Side-chain replacements in a minibinder against an Abiotrophia FeS cluster biogenesis protein

The target is the FeS cluster biogenesis domain-containing protein from Abiotrophia.

Target sequence: MNFEFTNQAIDFIQQALSQADSKSYRILMDYVDGNSPYNEDPVGCHCNVMGKYRLLLVADNDPEVPFKLYSSKFETNFQPVYLNPLYDMMFDHQHKIGFDPAYPALTLSSDAGQITPKLPLIVALPNS

Starting binder sequence: SEGLERLGLMTAQALIQRVRRGADIADALRRFKNSMEYAARVHGDSNLEEFMEELLRIVLNAHPEEKRRQIIEAAENDPRLRSVARILRRVQ

Co-folded model of the target and the binder:
């Protein structure tokens, strides 16, 4: 399993990081469940699969994050991506994290096609 | 457990869709097997083979006969899928 960021996606993420303390952070590729940190949509009906994917920027020592659940690490062209192995089958082989300026928002696609046209970016980093 | 059952059904549906979209069948089966083994370890479930048999029956029943044969053949031809192949022979 691989993830690649487009240059526009990297720029968008770096802009968010410039407003935060980004010295020590991780990128989580989340498939939302009851253990997901910073989830504003409480556990309920998960009828829309596209709405379950999120990208989180978290501090390496964040007490709100159950890091042991995000035990799969994937090196990328930018920063490593961590995800929960329980949801491996919800991902494909090759992934692209892109950017759509119309929203603006990140996108998630794969070798099998588009996964979601709007990938939420959750910045859970302390202010600098 | 109820959590494991929901995860298993979700994972089986993902496998059905991958096969329908023309994914490499052996690769999809290996990922399915690995995901279910991991989930069983996390949930402490010792009846994995019986549970996988139920899920693989659902997967085969979702496809026409020609595709069922391809799924079984892919498992039989992959050394990492011998346990899956054994199960598939029972459910056909």
């Amino acid at each position: 399993m691989n993830f690649e960021f487009t240059n526009q996606a990297i720029d968008f993420i770096q802009q968010a990081l410039s407003q935060a303390d980004s010295k020590s952070y991780r990128i989580l590729m989340d498939y939302v469940d009851g253990n997901s940190p910073y989830n504003e949509d409480p556990v309920g009906c998960h009828c829309n699969v596209m709405g379950k994917y999120r990208l989180l920027l978290v501090a390496d020592n964040d007490p709100e994050v159950p890091f042991k659940l995000y035990s799969s690490k994937f090196e990328t062209n930018f920063q490593p991506v961590y995800l929960n192995p329980l949801y491996d089958m919800m991902f494909d082989h090759q992934h692209k994290i892109g950017f759509d300026p119309a929203y603006p928002a990140l996108t998630l696609s794969s070798d099998a096609g588009q996964i979601t046209p709007k990938l939420p970016l959750i910045v859970a980093l302390p202010n600098s | 457990s109820e959590g494991l059952e929901r995860l298993g059904l979700m994972t089986a549906q993902a496998l059905i869709q991958r096969v329908r979209r023309g994914a490499d069948i052996a690769d999809a089966l290996r990922r399915f097997k690995n995901s279910m083994e991991y989930a069983a370890r996390v949930h402490g479930d010792s009846n994995l083979e019986e549970f996988m048999e139920e899920l693989l029956r659902i997967v085969l029943n979702a496809h026409p006969e020609e595709k069922r044969r391809q799924i079984i053949e892919a498992a039989e031809n992959d050394p990492r899928l011998r346990s899956v192949a054994r199960i598939l022979r029972r459910v056909q």

Every structure and outcome here is a computed prediction, and no binding has been measured.

1. Problem: Each variant is compared with the reference, the best design so far, which at first is the starting binder. Its Ser35, in helix 2, grazes target Asp88 and Met89. What does Ser35Ala do? Solution: Predicted binding is reduced, so serine stays. The variant cannot be placed on the target with confidence. Alanine lacks only the hydroxyl, which suggests that this group is useful despite the light contact.

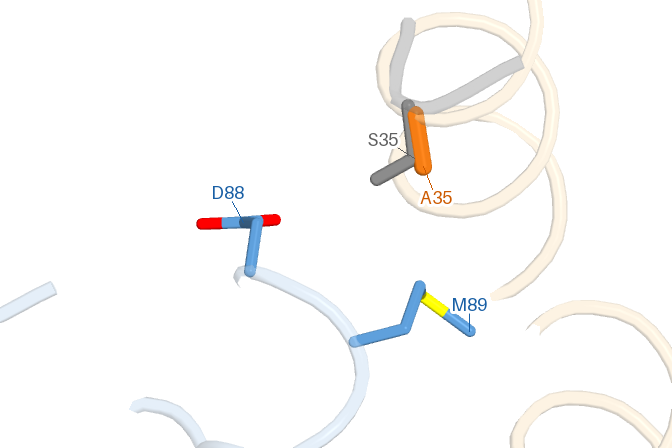
Ser35Ala beside target Asp88 and Met89, with the old side chain gray, the new one orange and target residues blue. Each close-up shows one of several predicted models, with close polar atoms joined by dashes; the text follows the consensus of the predictions, so the two can differ.

2. Problem: Binder Arg18, in helix 1, forms a salt bridge with target Asp92, hydrogen bonds to the backbone of Met89 and Phe91, and rests against Met89. How does Arg18Asn fare? Solution: Predicted affinity falls sharply, and arginine is kept. No reliable complex emerges. Short, neutral asparagine probably can neither reach the backbone nor complement the acidic side chain.

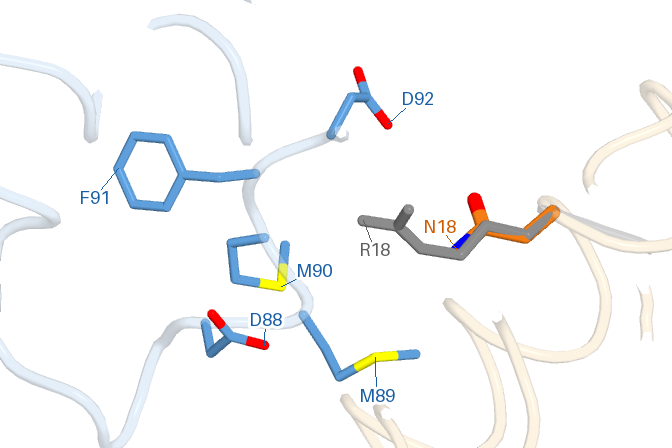
Arg18Asn with the target stretch from Asp88 to Asp92.

3. Problem: From helix 2, binder Arg31 pairs with the charge of target Asp88 and hydrogen bonds to the backbone of Asp88, Phe91 and Asp92. What follows from Arg31Gln? Solution: The variant underperforms badly in silico and is dropped. Its binding mode is uncertain. Glutamine can donate hydrogen bonds, but the site seems to need arginine's charge and broad guanidinium group, which can engage several oxygens at once.

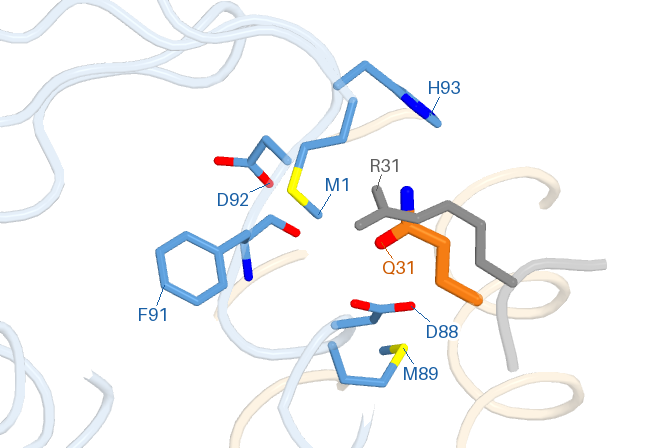
Arg31Gln near target Asp88, Phe91, Asp92 and His93.

4. Problem: Binder Leu15, in helix 1, makes slight contact with target Met89. What is the effect of Leu15Gln? Solution: Predicted affinity falls, and leucine remains. The prediction settles on no dependable arrangement. A polar amide may be a poor neighbor for methionine, or may loosen the binder's own hydrophobic packing.

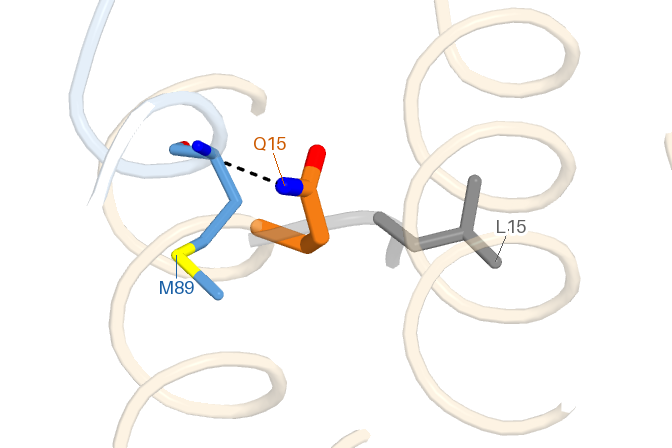
Leu15Gln next to target Met89.

5. Problem: The same binder leucine, at the edge of target Met89, now undergoes Leu15Pro. How does this compare with the reference? Solution: Predicted binding is greatly reduced, and the reference stands. No trustworthy contacts can be read. Proline has no backbone amide hydrogen and tends to kink helices, so it probably distorts helix 1 close to residues that meet the target.

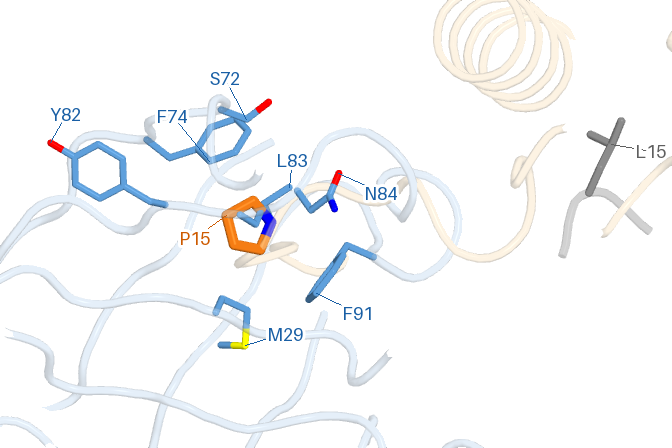
Leu15Pro, drawn with target residues including Tyr82, Leu83, Asn84 and Phe91.

6. Problem: In binder helix 2, Asp27 brushes target His93, while Arg31 engages target Asp88 and the nearby backbone. What happens with Asp27Ser and Arg31Met together? Solution: The pair underperforms by a wide margin in silico, and neither is kept. The binder's position becomes unclear. Losing arginine's charge and hydrogen bonds is the likely cause, given Arg31Gln, although the share of Asp27Ser cannot be separated.

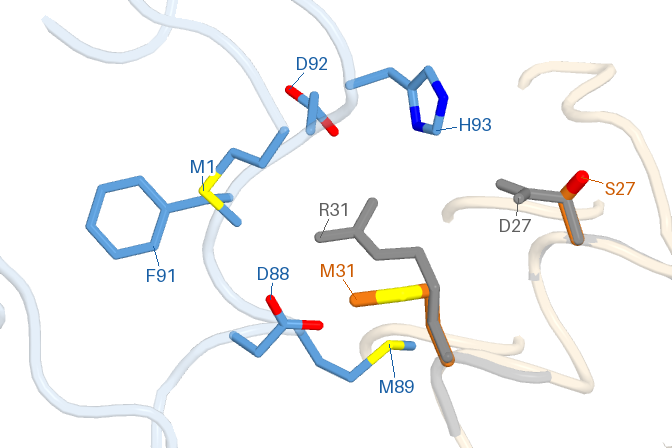
Arg31Met and Asp27Ser with target Asp88, Phe91, Asp92 and His93.

7. Problem: Binder Ser35 still lies lightly against target Asp88 and Met89. What does Ser35Thr do? Solution: Predicted affinity rises markedly, and this variant becomes the reference. Thr35 grazes target Pro85 and Leu86 as well as Asp88 and Met89, and binder Leu15 now packs against Met89. Threonine keeps the hydroxyl that alanine lacks and adds a methyl group, which plausibly fills a small gap and tightens the surrounding fit.

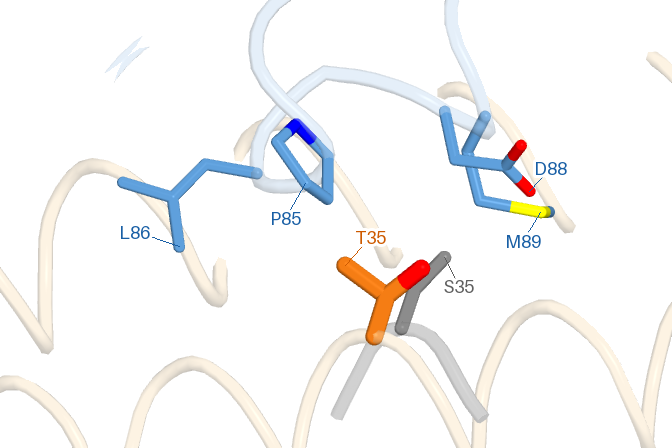
Ser35Thr among target Pro85, Leu86, Asp88 and Met89.

8. Problem: Binder Ala39, in helix 2, only just reaches target Leu86. How does Ala39Met fare? Solution: Predicted binding is strongly reduced, so alanine stays. No convincing docked structure results. A light contact need not mean spare room, and the longer methionine may crowd the target or neighboring binder side chains.

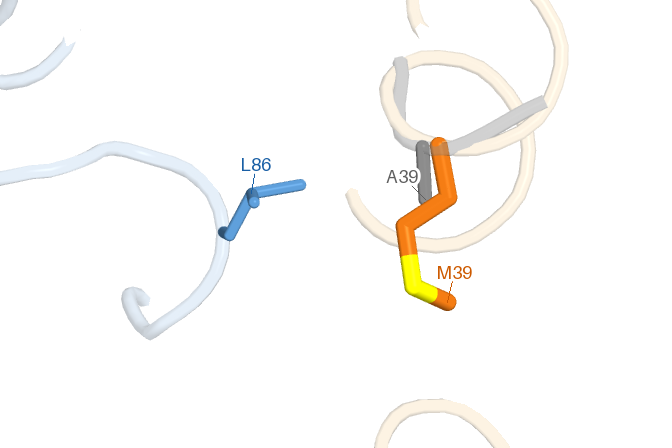
Ala39Met beside target Leu86.

9. Problem: Binder Ala14, in helix 1, sits against target Met89. What is the result of Ala14Tyr? Solution: In silico the variant underperforms severely, and it is set aside. Its placement is unreliable. Alanine's small size probably lets Met89 lie close to the helix, in space that a tyrosine ring would occupy.

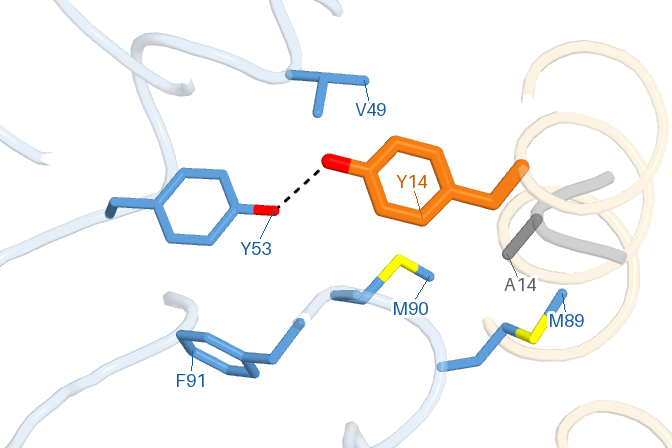
Ala14Tyr with target Val49, Tyr53, Met89, Met90 and Phe91.

10. Problem: Binder Met10, in helix 1, nestles against target Tyr31, Tyr87 and Met90. What does Met10Phe do? Solution: Predicted affinity falls steeply, and the replacement is discarded. Phe10 meets the same residues, but binder Leu7 loses its packing against target Tyr87, and binder Arg31 its hydrogen bond to the target Asp92 backbone. The rigid ring appears to fit only at the expense of contacts elsewhere.

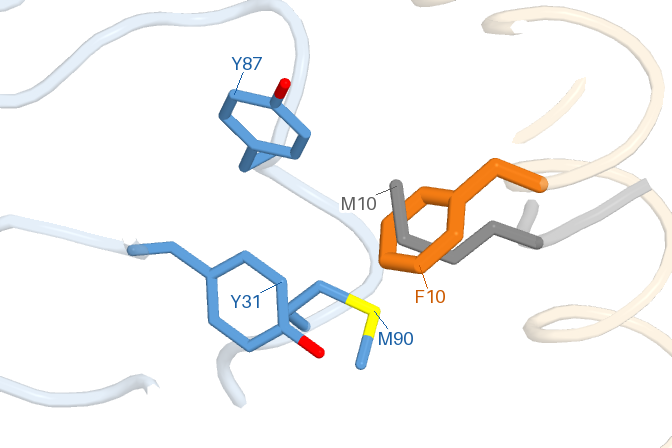
Met10Phe against target Tyr31, Tyr87 and Met90.

11. Problem: Binder Thr35 skims target Pro85, Leu86, Asp88 and Met89. How does Thr35Trp compare? Solution: It underperforms the reference heavily in silico, so threonine is retained. The complex is no longer well defined. A space that suits threonine is probably far too small for an indole ring.

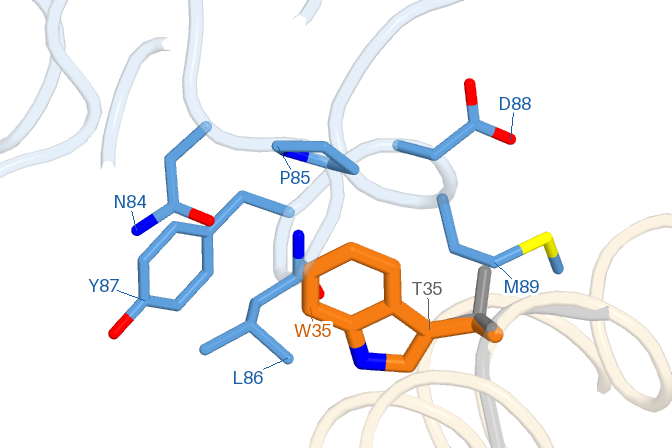
Thr35Trp with the target stretch from Asn84 to Met89.

12. Problem: Binder Tyr38 lies against target Pro85 and Leu86, a helical turn from Thr35, which lightly contacts those two along with target Asp88 and Met89. What follows from Thr35Gly with Tyr38Glu? Solution: Predicted binding is much reduced, and both are rejected. No clear binding geometry is found. Glycine may leave a gap and destabilize the helix, while glutamate puts a charge by a nonpolar surface. Either or both could be responsible.

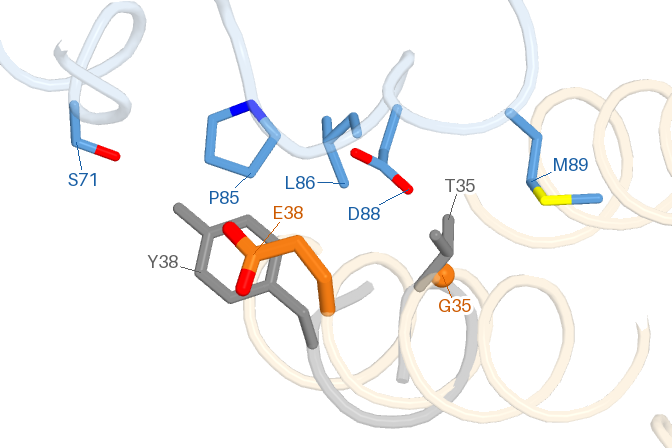
Tyr38Glu and Thr35Gly near target Pro85, Leu86, Asp88 and Met89.

13. Problem: Binder Leu7, early in helix 1, packs against target Leu86 and Tyr87. What is the effect of Leu7Lys? Solution: There is a large fall in predicted affinity, and leucine stays. Where the variant would sit is uncertain. This hydrophobic patch probably offers lysine's charged tip nothing to make up for the water it would shed.

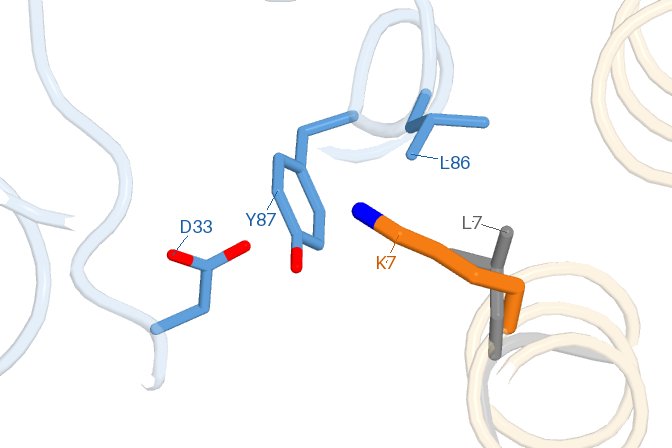
Leu7Lys with target Asp33, Leu86 and Tyr87.

14. Problem: Binder Ala39 has only its marginal contact with target Leu86. What happens with Ala39Leu? Solution: The variant underperforms greatly in silico and is not carried forward. Leu39 makes no consistent target contact, and the binder shifts. Binder Leu7 loses its packing against target Tyr87, as do Thr11 and Ala14 against target Met89. Binder Ala14, Gln17 and Arg21 instead meet target Met90, Val49 and Ile115, respectively. Together with Ala39Met, this suggests that the original fit requires a small residue here.

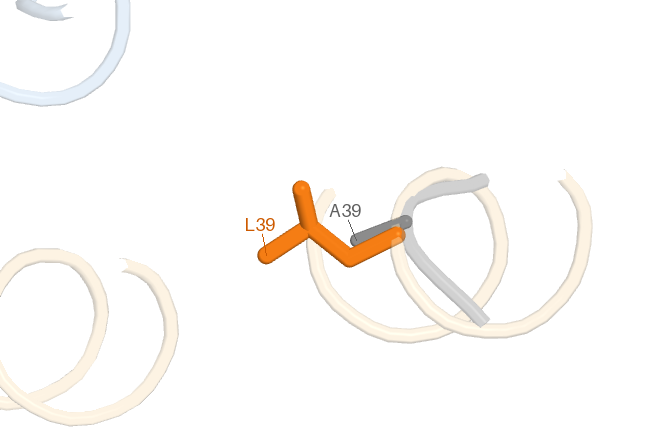
Ala39Leu, with no target residue near enough to be drawn.

15. Problem: Binder Leu7 rests on target Leu86 and Tyr87, and binder Phe32, in helix 2, grazes target Met89. How do Leu7Tyr and Phe32Tyr fare together? Solution: Predicted binding is sharply reduced, leaving the reference as it is. The modelled complex is too uncertain to interpret. Tyrosine could be too bulky at position 7, or could bury a hydroxyl at position 32, and neither replacement is tested alone.

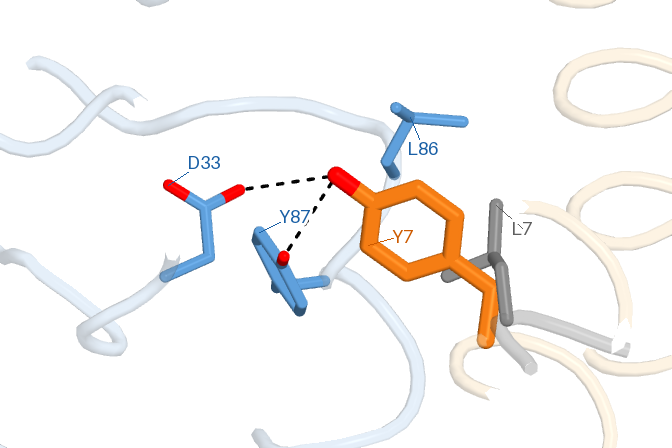
Leu7Tyr with target Asp33, Leu86 and Tyr87.

16. Problem: The ring of binder Tyr38 covers target Pro85 and Leu86. What does Tyr38Trp do? Solution: Predicted affinity falls a long way, so tyrosine remains. No credible placement is obtained. Aromatic character alone seems insufficient, and the size of the ring or its hydroxyl may matter.

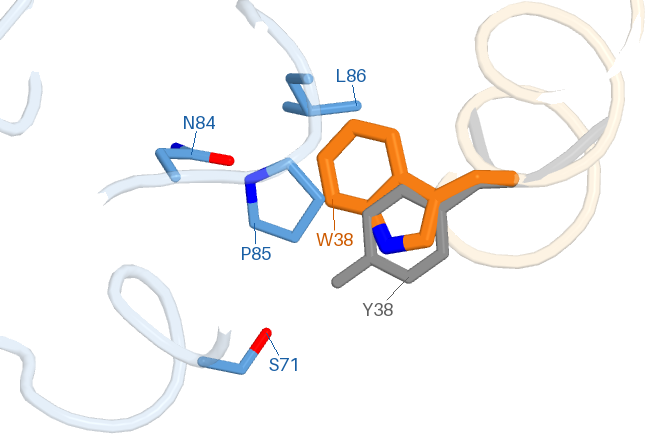
Tyr38Trp beside target Ser71, Asn84, Pro85 and Leu86.

17. Problem: Binder Met10 contacts target Tyr31, Tyr87 and Met90, whereas binder His43, in helix 2, has no lasting target contact. What results from Met10Leu with His43Tyr? Solution: The variant outperforms the reference in silico and replaces it, carrying both replacements forward. Leu10 keeps methionine's partners, and Tyr43 lightly touches target Leu86. Leucine may fill the site with less flexibility than methionine and less bulk than phenylalanine, and tyrosine may extend the interface. The gain cannot be assigned to either alone.

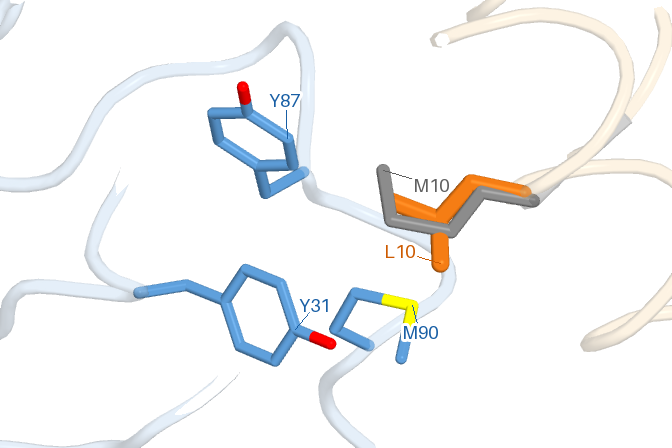
Met10Leu against target Tyr31, Tyr87 and Met90.

18. Problem: Binder Arg18 forms a salt bridge to target Asp92, hydrogen bonds to the Met89 and Phe91 backbone, and leans on Met89. How does Arg18Lys fare? Solution: Predicted binding is improved, and this variant becomes the reference. Lys18 makes the same interactions, so the contacts do not explain the gain. Unlike asparagine, lysine preserves a long chain and a positive charge, probably the essential features here.

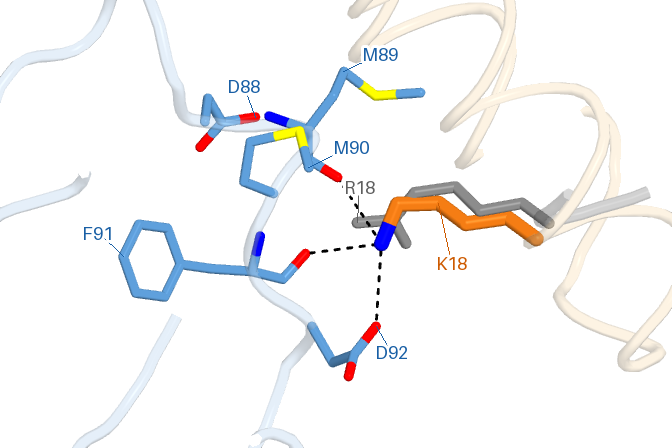
Arg18Lys with the target stretch from Asp88 to Asp92.

The best design overall is variant 18, which carries Met10Leu, Arg18Lys, Ser35Thr and His43Tyr. It far outperforms the starting binder in silico, and its interface is predicted with confidence.

Final binder sequence: SEGLERLGLLTAQALIQKVRRGADIADALRRFKNTMEYAARVYGDSNLEEFMEELLRIVLNAHPEEKRRQIIEAAENDPRLRSVARILRRVQ

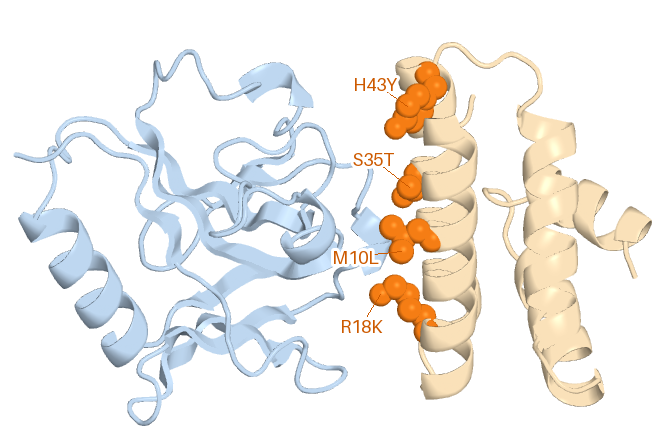
The whole final complex, with the target pale blue, the binder pale orange and side chains that differ from the start as orange spheres.

The predictions favor a binder whose two helices combine close nonpolar packing with positive charge along the target stretch from Pro85 to His93. Binder Leu7 and Leu10 supply aliphatic side chains to the patch formed by target Tyr31, Leu86, Tyr87 and Met90. Binder Thr11, Ala14 and Leu15 surround target Met89, and binder Tyr38 covers target Pro85 and Leu86. Binder Tyr43 is supported only in combination with Leu10.

Target Asp88, Asp92 and the adjacent backbone call for long, positively charged side chains, with lysine preferred at binder position 18 and arginine at 31. Beside them, binder Asp27 hydrogen bonds to target His93 in the final model. Threonine is the best residue tried at binder position 35, and alanine at 14 and 39.

On the binder, the predictions argue against bulk at 14, 35 and 39, neutral residues at 18 and 31, lysine at 7, glutamine or proline at 15, phenylalanine at 10 and tryptophan at 38.